# A nanobody against a DUF6968 domain-containing protein

The target is a DUF6968 domain-containing protein, and the surface covered by the nanobody has three parts: a strand with exposed aromatic and basic side chains, an acidic loop, and a neighboring helical face.

Target sequence: MGESLQLGSIIATRKLTFTHADASVEAVTLMIGVPVSDGADDWICPYLVKAESFQKFFRMTGVDSMQALIHTVSVLQDELSALARKHVGTFQYLDGEDLMLANPLRRSD

Starting nanobody: QVQLVESGGGLVQAEGSLRLSCLVSGDNFSLSALGWYRQAPGKQREFVARIYFLGTTKYADSVRGRFTISKDNSKKTLYLQMGSLQPEDTAVYYCRLVGGGDYWGQGTQVTVSS

Backbone model:
């Protein structure tokens, strides 16, 4: 049984556009919700990618709220790339295809 | 829709070993947190082990050093290798997946005879 999508309080937002294969463009909002304890011994950080034609809700987990958040930020670039392949198009941020979503788990040299 | 199916339970003598498997259908296995829980008769379900997105693991104190959680992303399968089993480990073992939703398997019985 599925539950309603629950993002909770939003702590970060980014507006993107998505250009479909037919050149149509739609607005996209990427949202990160506040990390919360699930009442057991885990922390959950939800995120939502929302467009009119598609969306993805997911919850990353961690041993504490910091790790759950870091896991969330670390996957966003790859998740948007997967959505771009699935829906056959490209995302843009600030007139470019660099979405500027650094992976905090990777070293920058 | 995500479904989880446990297998590998059974009857084993004390100090024995078993390997549990949890086959996951659906997307996002590699991103999800996966874990094992257990419930003995008359007791509340309790945490056993968890493996997170990048492979960090966590264990209940009662199983640390005896159980090993692992996963195979290509087979979408979660494992629990249980060693040095004791009668107190007798329970129904459940796998759990947290990601797009929060999903539980049906459970597999593990019985450890003395």
């Amino acid at each position: 049984m599925g539950e309603s999508l629950q993002l909770g309080s939003i702590i970060a937002t980014r507006k993107l556009t998505f250009t479909h294969a037919d050149a149509s463009v739609e607005a996209v909002t990427l949202m990160i919700g506040v990390p919360v304890s699930d009442g057991a011994d885990d922390w959950i950080c939800p995120y939502l990618v929302k467009a009119e034609s598609f969306q993805k809700f997911f919850r990353m987990t961690g041993v504490d709220s910091m790790q759950a958040l870091i896991h969330t930020v670390s996957v966003l670039q790859d998740e948007l790339s997967a959505l771009a392949r699935k829906h056959v198009g490209t995302f843009q941020y600030l007139d470019g295809e660099d979405l500027m979503l650094a992976n905090p788990l990777r070293r920058s040299d | 829709q995500v479904q989880l199916v446990e297998s590998g339970g059974g009857l084993v003598q004390a100090e024995g070993s078993l390997r549990l498997s949890c086959l996951v259908s659906g997307d996002n296995f590699s991103l999800s947190a996966l874990g094992w829980y257990r419930q003995a008769p008359g007791k509340q379900r309790e945490f056993v082990a968890r493996i997170y997105f990048l492979g960090t693991t966590k264990y209940a104190d009662s199983v640390r050093g005896r159980f090993t959680i692992s996963k195979d992303n290509s087979k979408k399968t979660l494992y629990l290798q249980m060693g040095s089993l004791q009668p107190e480990d007798t329970a129904v073992y459940y796998c759990r997946l947290v990601g797009g939703g929060d999903y539980w398997g049906q459970g597999t019985q593990v019985t450890v005879s003395s």

All structures here are predictions, and each effect on binding is estimated from the modelled interface rather than measured. Residues are numbered sequentially along each chain, not by an antibody scheme.

In the starting model, the nanobody's CDR1 loop lies near target K56, F58 and E79. CDR2 reaches from the target's acidic D41 and D42 to its helical H71 and V75, while CDR3 runs beside target R59. Each mutant is made from, and compared with, the best design so far, called the parent sequence.

## R50Y

Changing CDR2 residue R50 to tyrosine is strongly disfavored by the calculation. The arginine forms salt bridges with target D41 and D42, whereas the mutant has no reliable predicted binding mode. Tyrosine is large but neutral, so the likely problem is the loss of positive charge opposite the acidic loop. R50 stays.

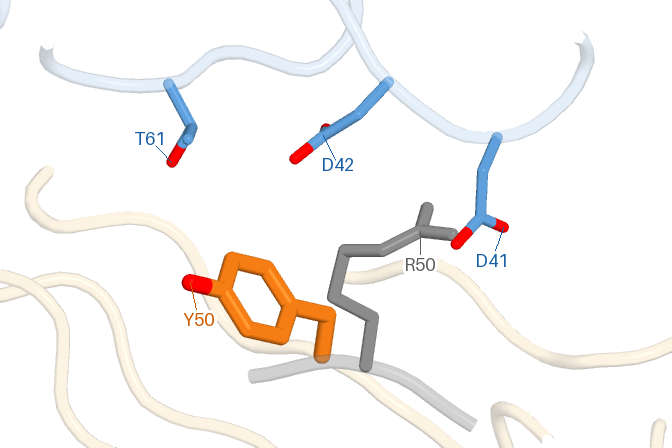
R50Y near target D41, D42 and T61, with the old side chain in gray, the new one in orange and target residues in blue. In every panel, a dashed line is a polar contact in that particular model; some don't hold up in repeat predictions, and the text doesn't count them.

## R50Y/G100W

Pairing R50Y with G100W in CDR3 is also heavily disfavored. In the parent sequence, G100 only grazes target F57, F58 and R59. A tryptophan could in principle rest against those aromatic rings, but the predicted complex is too uncertain to show whether it does. It does not compensate for replacing R50, and neither change is kept.

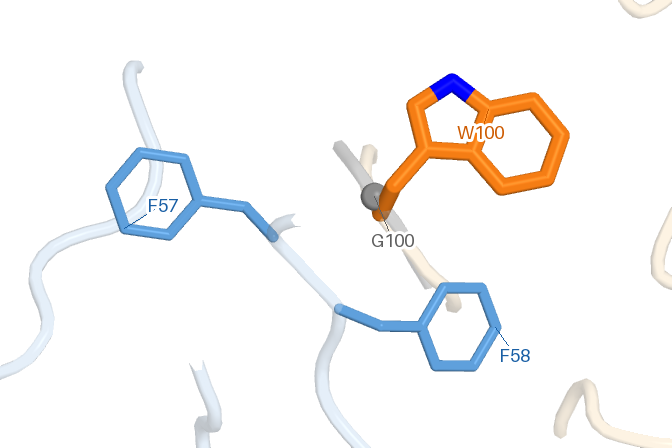
G100W beside target F57 and F58.

## F53S/T56W

The calculation strongly disfavors the CDR2 pair F53S/T56W. F53 normally rests on target M60, H71 and V75, a largely nonpolar patch between strand and helix, while T56 has only a glancing contact with target Q67. The mutant cannot be placed with confidence. A small polar serine would plausibly leave the patch uncovered, although the bulky tryptophan may share the blame. Both changes are dropped.

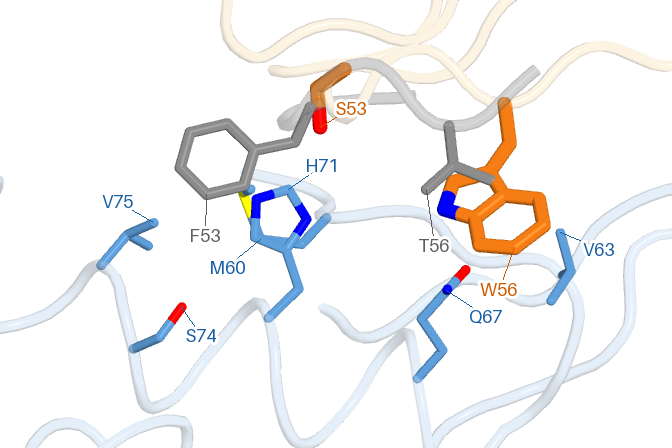
F53S/T56W with target M60, Q67, H71 and V75.

## F53T/T56R

At the same two positions, F53T/T56R is disfavored, though less severely. Again there is no dependable model of the new contacts. Threonine offers target M60, H71 and V75 much less nonpolar surface than a phenyl ring, but its effect cannot be separated from that of the arginine. The parent sequence is unchanged.

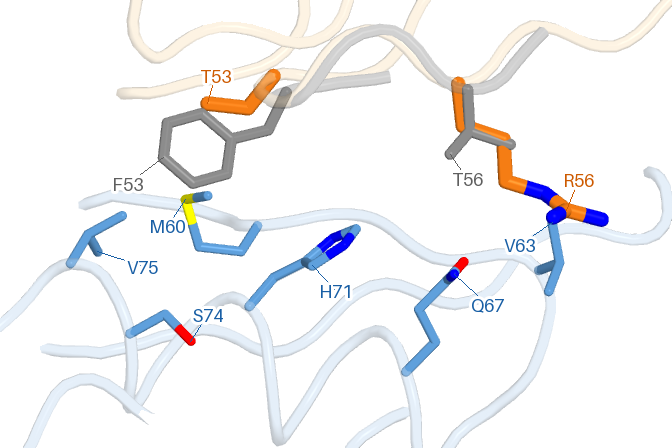
F53T/T56R with target M60, Q67, H71 and V75.

## G99V

G99V, a single change in CDR3, is disfavored by a wide margin. G99 uses its backbone to make two hydrogen bonds with target R59, one of them to the target's own backbone. With valine, no convincing complex emerges. Glycine permits close approach and backbone angles that a branched residue resists, which may explain its value beside this strand. G99 is retained.

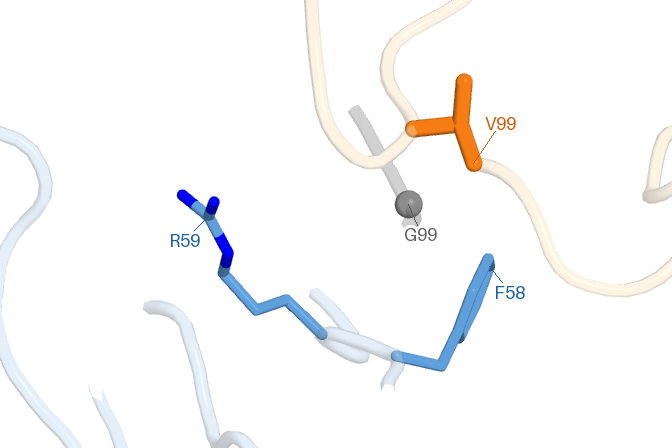
G99V next to target F58 and R59.

## L31I

The CDR1 change L31I is favored by the calculation. Leucine lies against target F58 and E79, and isoleucine keeps both contacts while adding target M60. The two side chains are isomers, so the gain probably comes from shape: branching closer to the backbone seems to fit this nonpolar surface better. The L31I mutant becomes the parent sequence.

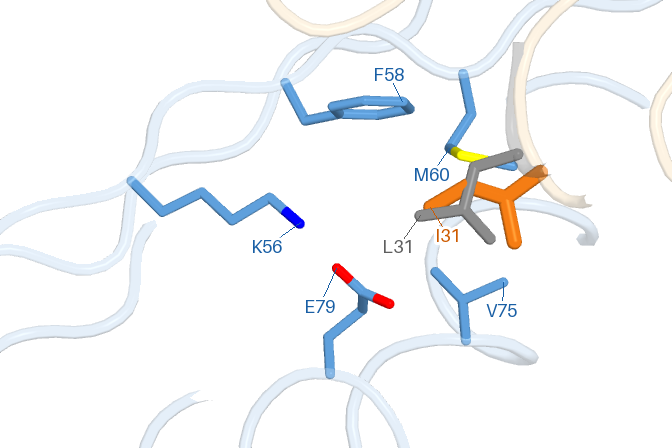
L31I among target F58, M60, V75 and E79.

## F53Y

In CDR2, F53Y is neither favored nor disfavored. Tyrosine covers target M60, H71 and V75 just as phenylalanine does, and nanobody L54 picks up a contact with target L105. The shared aromatic ring appears to do the work, with the hydroxyl tolerated but bringing no clear benefit. The parent sequence keeps F53.

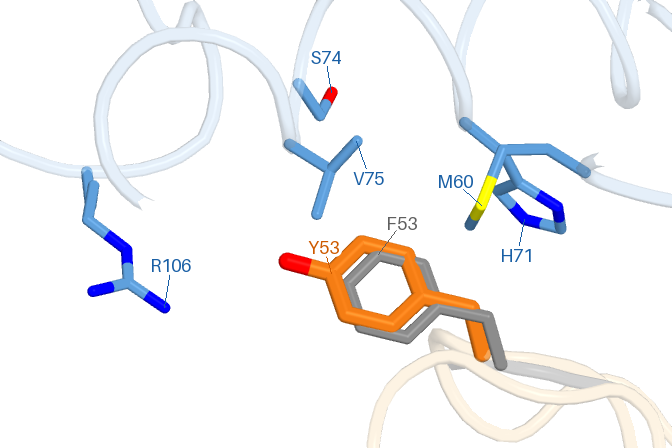
F53Y with target M60, H71, S74 and V75.

## R50K

The calculation is essentially indifferent to R50K in CDR2. In the current parent sequence, arginine lies against target D42 and forms a salt bridge with it, and lysine does the same. Set beside R50Y, this suggests that the acidic loop needs a positive charge on a long side chain more than it needs arginine specifically. R50 remains.

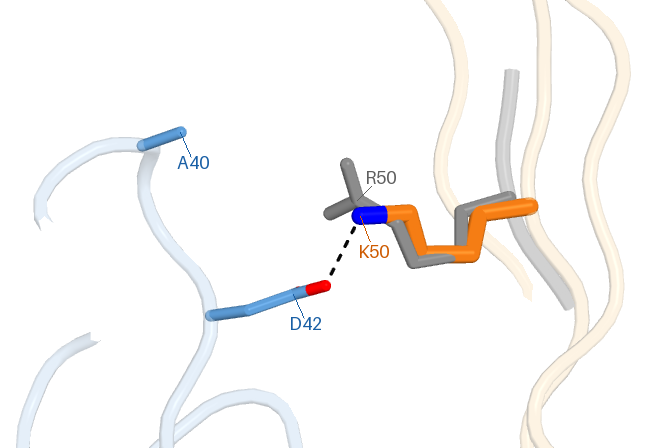
R50K near target A40 and D42.

## S32Y/L54E

Combining S32Y in CDR1 with L54E in CDR2 is disfavored. Tyrosine turns serine's faint contact with target F58 into real packing. Glutamate keeps leucine's contact with target H71, hydrogen bonds to target Q67 and H71, and reaches target L105. Nanobody Y52 and F53 also gain contacts, with target H71 and L105 respectively.

These added contacts do not explain the outcome. One possibility is that stripping water from the glutamate costs more than its hydrogen bonds repay, but either change could be responsible. Neither is carried forward.

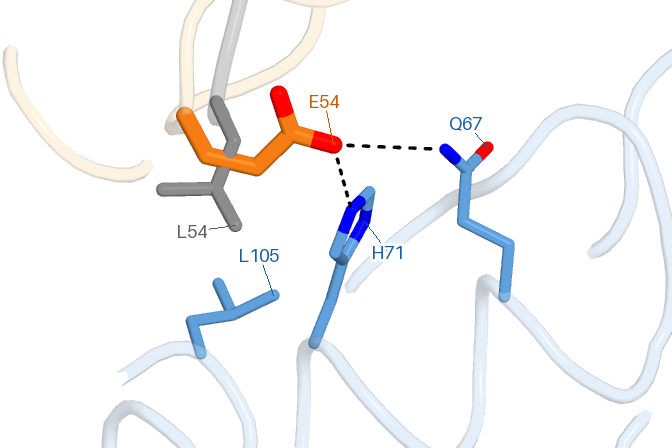
L54E with target Q67, H71 and L105.

## F53G/L54I

The adjacent CDR2 changes F53G/L54I are sharply disfavored. Both original residues touch target H71, and F53 also covers target M60 and V75; the mutant's position on the target is uncertain. Removing the ring altogether is the more drastic change and the likelier cause, although L54I is not tested alone. The parent sequence stands.

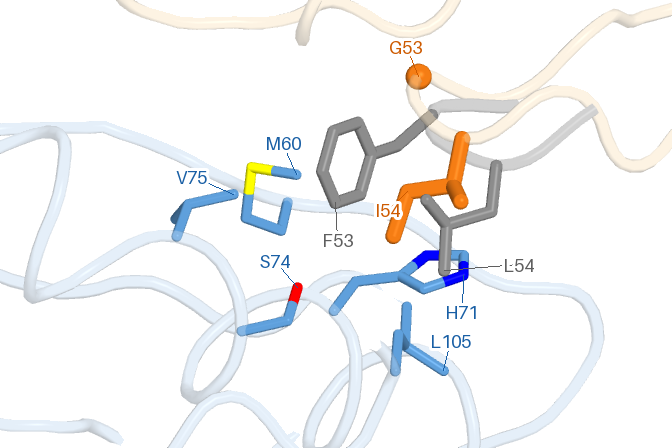
F53G/L54I with target M60, H71, V75 and L105.

## F53L/G99N

F53L in CDR2 together with G99N in CDR3 is strongly disfavored by the calculation. Leucine still meets target M60 and H71 but no longer reaches V75. Asparagine gains contact with target F58 and keeps one hydrogen bond to target R59, yet loses the backbone-to-backbone bond. Nanobody I31 also loses its contact with target M60.

The mutant thus seems to loosen both the nonpolar patch and the fit along the strand, and the cost cannot be divided between its changes. Both are discarded.

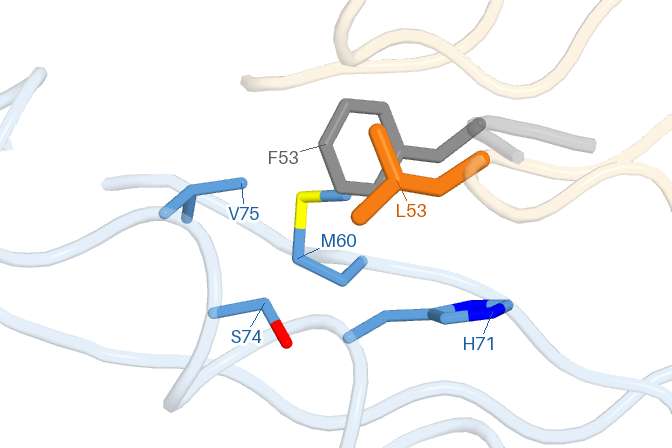
F53L with target M60, H71, S74 and V75.

## F53A/K58Q

The calculation disfavors F53A/K58Q, both in CDR2. Alanine only brushes target M60 and gives up the ring's contacts with target H71 and V75. At nanobody position 58, lysine's hydrogen bond to the backbone of target D41 is replaced by glutamine resting on target V63. Lost nonpolar coverage and lost charge near the acidic loop could each contribute. F53 and K58 stay.

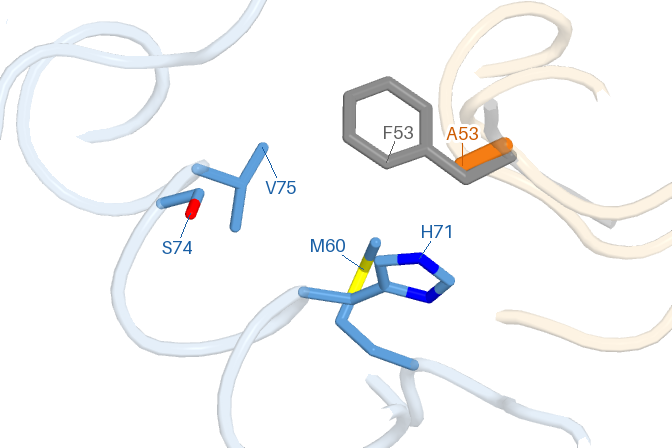
F53A with target M60, H71, S74 and V75.

## S32N

On its own, the CDR1 change S32N is disfavored. Serine and asparagine both make only marginal contact with target F58, so the contacts offer no explanation. Since the mutant containing S32Y is also disfavored, a small residue may suit this part of the loop, though the evidence is thin. The parent sequence still carries only L31I.

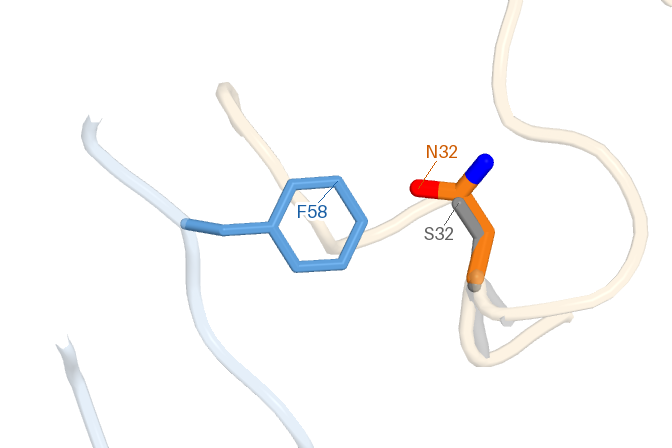
S32N beside target F58.

## V98A/G100D

The CDR3 pair V98A/G100D is favored by the calculation. Alanine, like valine in the parent sequence, only skims target R59 and T61. Aspartate settles against target F57 and F58, which glycine hardly reaches. Two hydrogen bonds disappear: one from nanobody K58 to the backbone of target D41, and the backbone-to-backbone bond between nanobody G99 and target R59.

The new packing might help, or the smaller residue at position 98 might let CDR3 sit more comfortably; this mutant alone cannot distinguish the two. Both changes join L31I in the parent sequence.

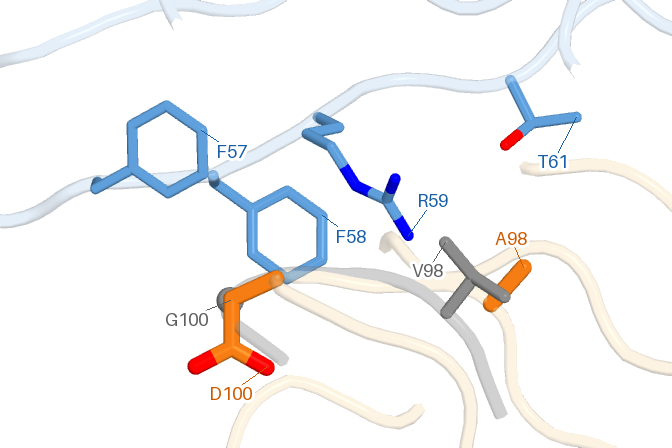
V98A/G100D along target F57, F58, R59 and T61.

## G101A

G101A in CDR3 is about neutral in the calculation. Both glycine and alanine sit at the fringe of target R59, so the added methyl group seems neither to fill a useful space nor to obstruct anything. G101 is kept.

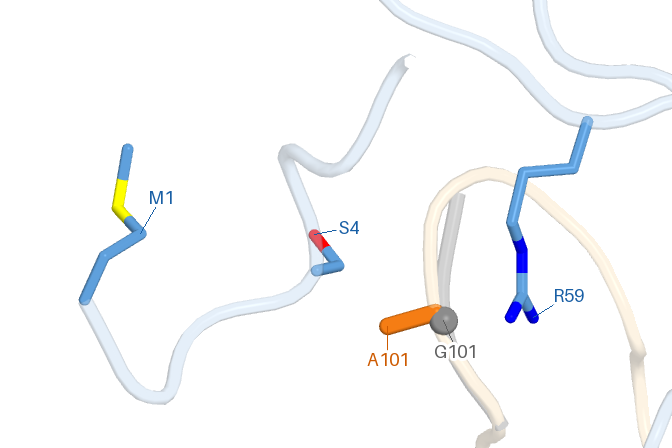
G101A with target M1, S4 and R59.

## D100G

Restoring the CDR3 glycine with D100G comes out roughly level with the parent sequence. Packing against target F57 and F58 fades to a light touch. In exchange, nanobody G99 regains its backbone-to-backbone bond with target R59, while nanobody K58 recovers its hydrogen bond to target D41 and adds a salt bridge with target D42.

The two sets of contacts appear to be of similar worth. Because this mutant holds its ground with only L31I and V98A, the earlier CDR3 gain probably owes more to V98A, although alanine's slight contacts do not show why. The parent sequence retains D100.

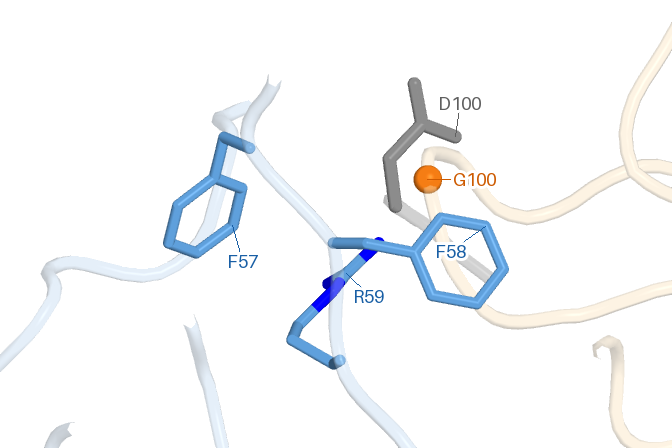
D100G beside target F57, F58 and R59.

## The resulting design: L31I/V98A/G100D

The best design overall carries L31I/V98A/G100D. The calculation strongly favors it over the starting nanobody, although confidence in its predicted interface is only moderate.

Final sequence: QVQLVESGGGLVQAEGSLRLSCLVSGDNFSISALGWYRQAPGKQREFVARIYFLGTTKYADSVRGRFTISKDNSKKTLYLQMGSLQPEDTAVYYCRLAGDGDYWGQGTQVTVSS

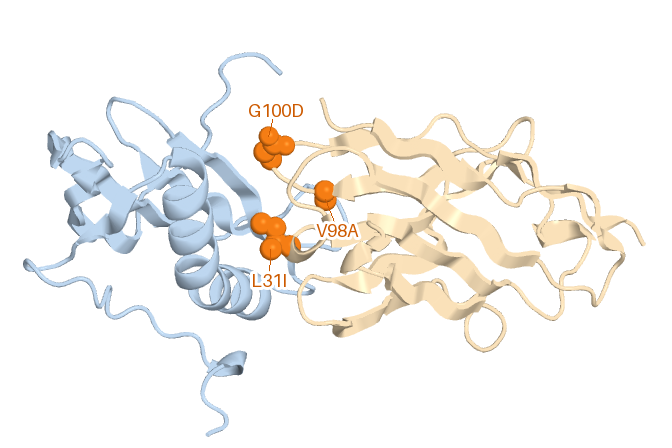
The whole final complex, with the target in pale blue, the nanobody in pale orange and the side chains of L31I/V98A/G100D as orange spheres.

## What this target wants from a binder

The predictions favor close nonpolar coverage of the target surface formed by F58, M60, H71 and V75. The nanobody supplies it with isoleucine at position 31 and an aromatic ring, phenylalanine or tyrosine, at position 53. Every mutant lacking that ring is disfavored, though each also carries a second change.

At the target's acidic loop, the predictions favor a positive side chain, arginine or lysine, at nanobody position 50. In the final model, nanobody K58 adds a salt bridge to target D41, and nanobody Y52, which is never varied, hydrogen bonds to target D42.

Along the target strand, they favor small CDR3 residues: alanine at position 98 and glycine at 99. The glycine's backbone hydrogen bonds to target R59, which also forms a salt bridge with nanobody D102. Nanobody position 100 accepts aspartate or glycine, and 101 accepts glycine or alanine.

The changes to avoid, on these predictions, are removing the nanobody's charge at position 50, losing its ring at 53 and enlarging its glycine at 99. Larger residues at position 32 and glutamate at 54 also deserve caution, even when the model shows them making additional contacts.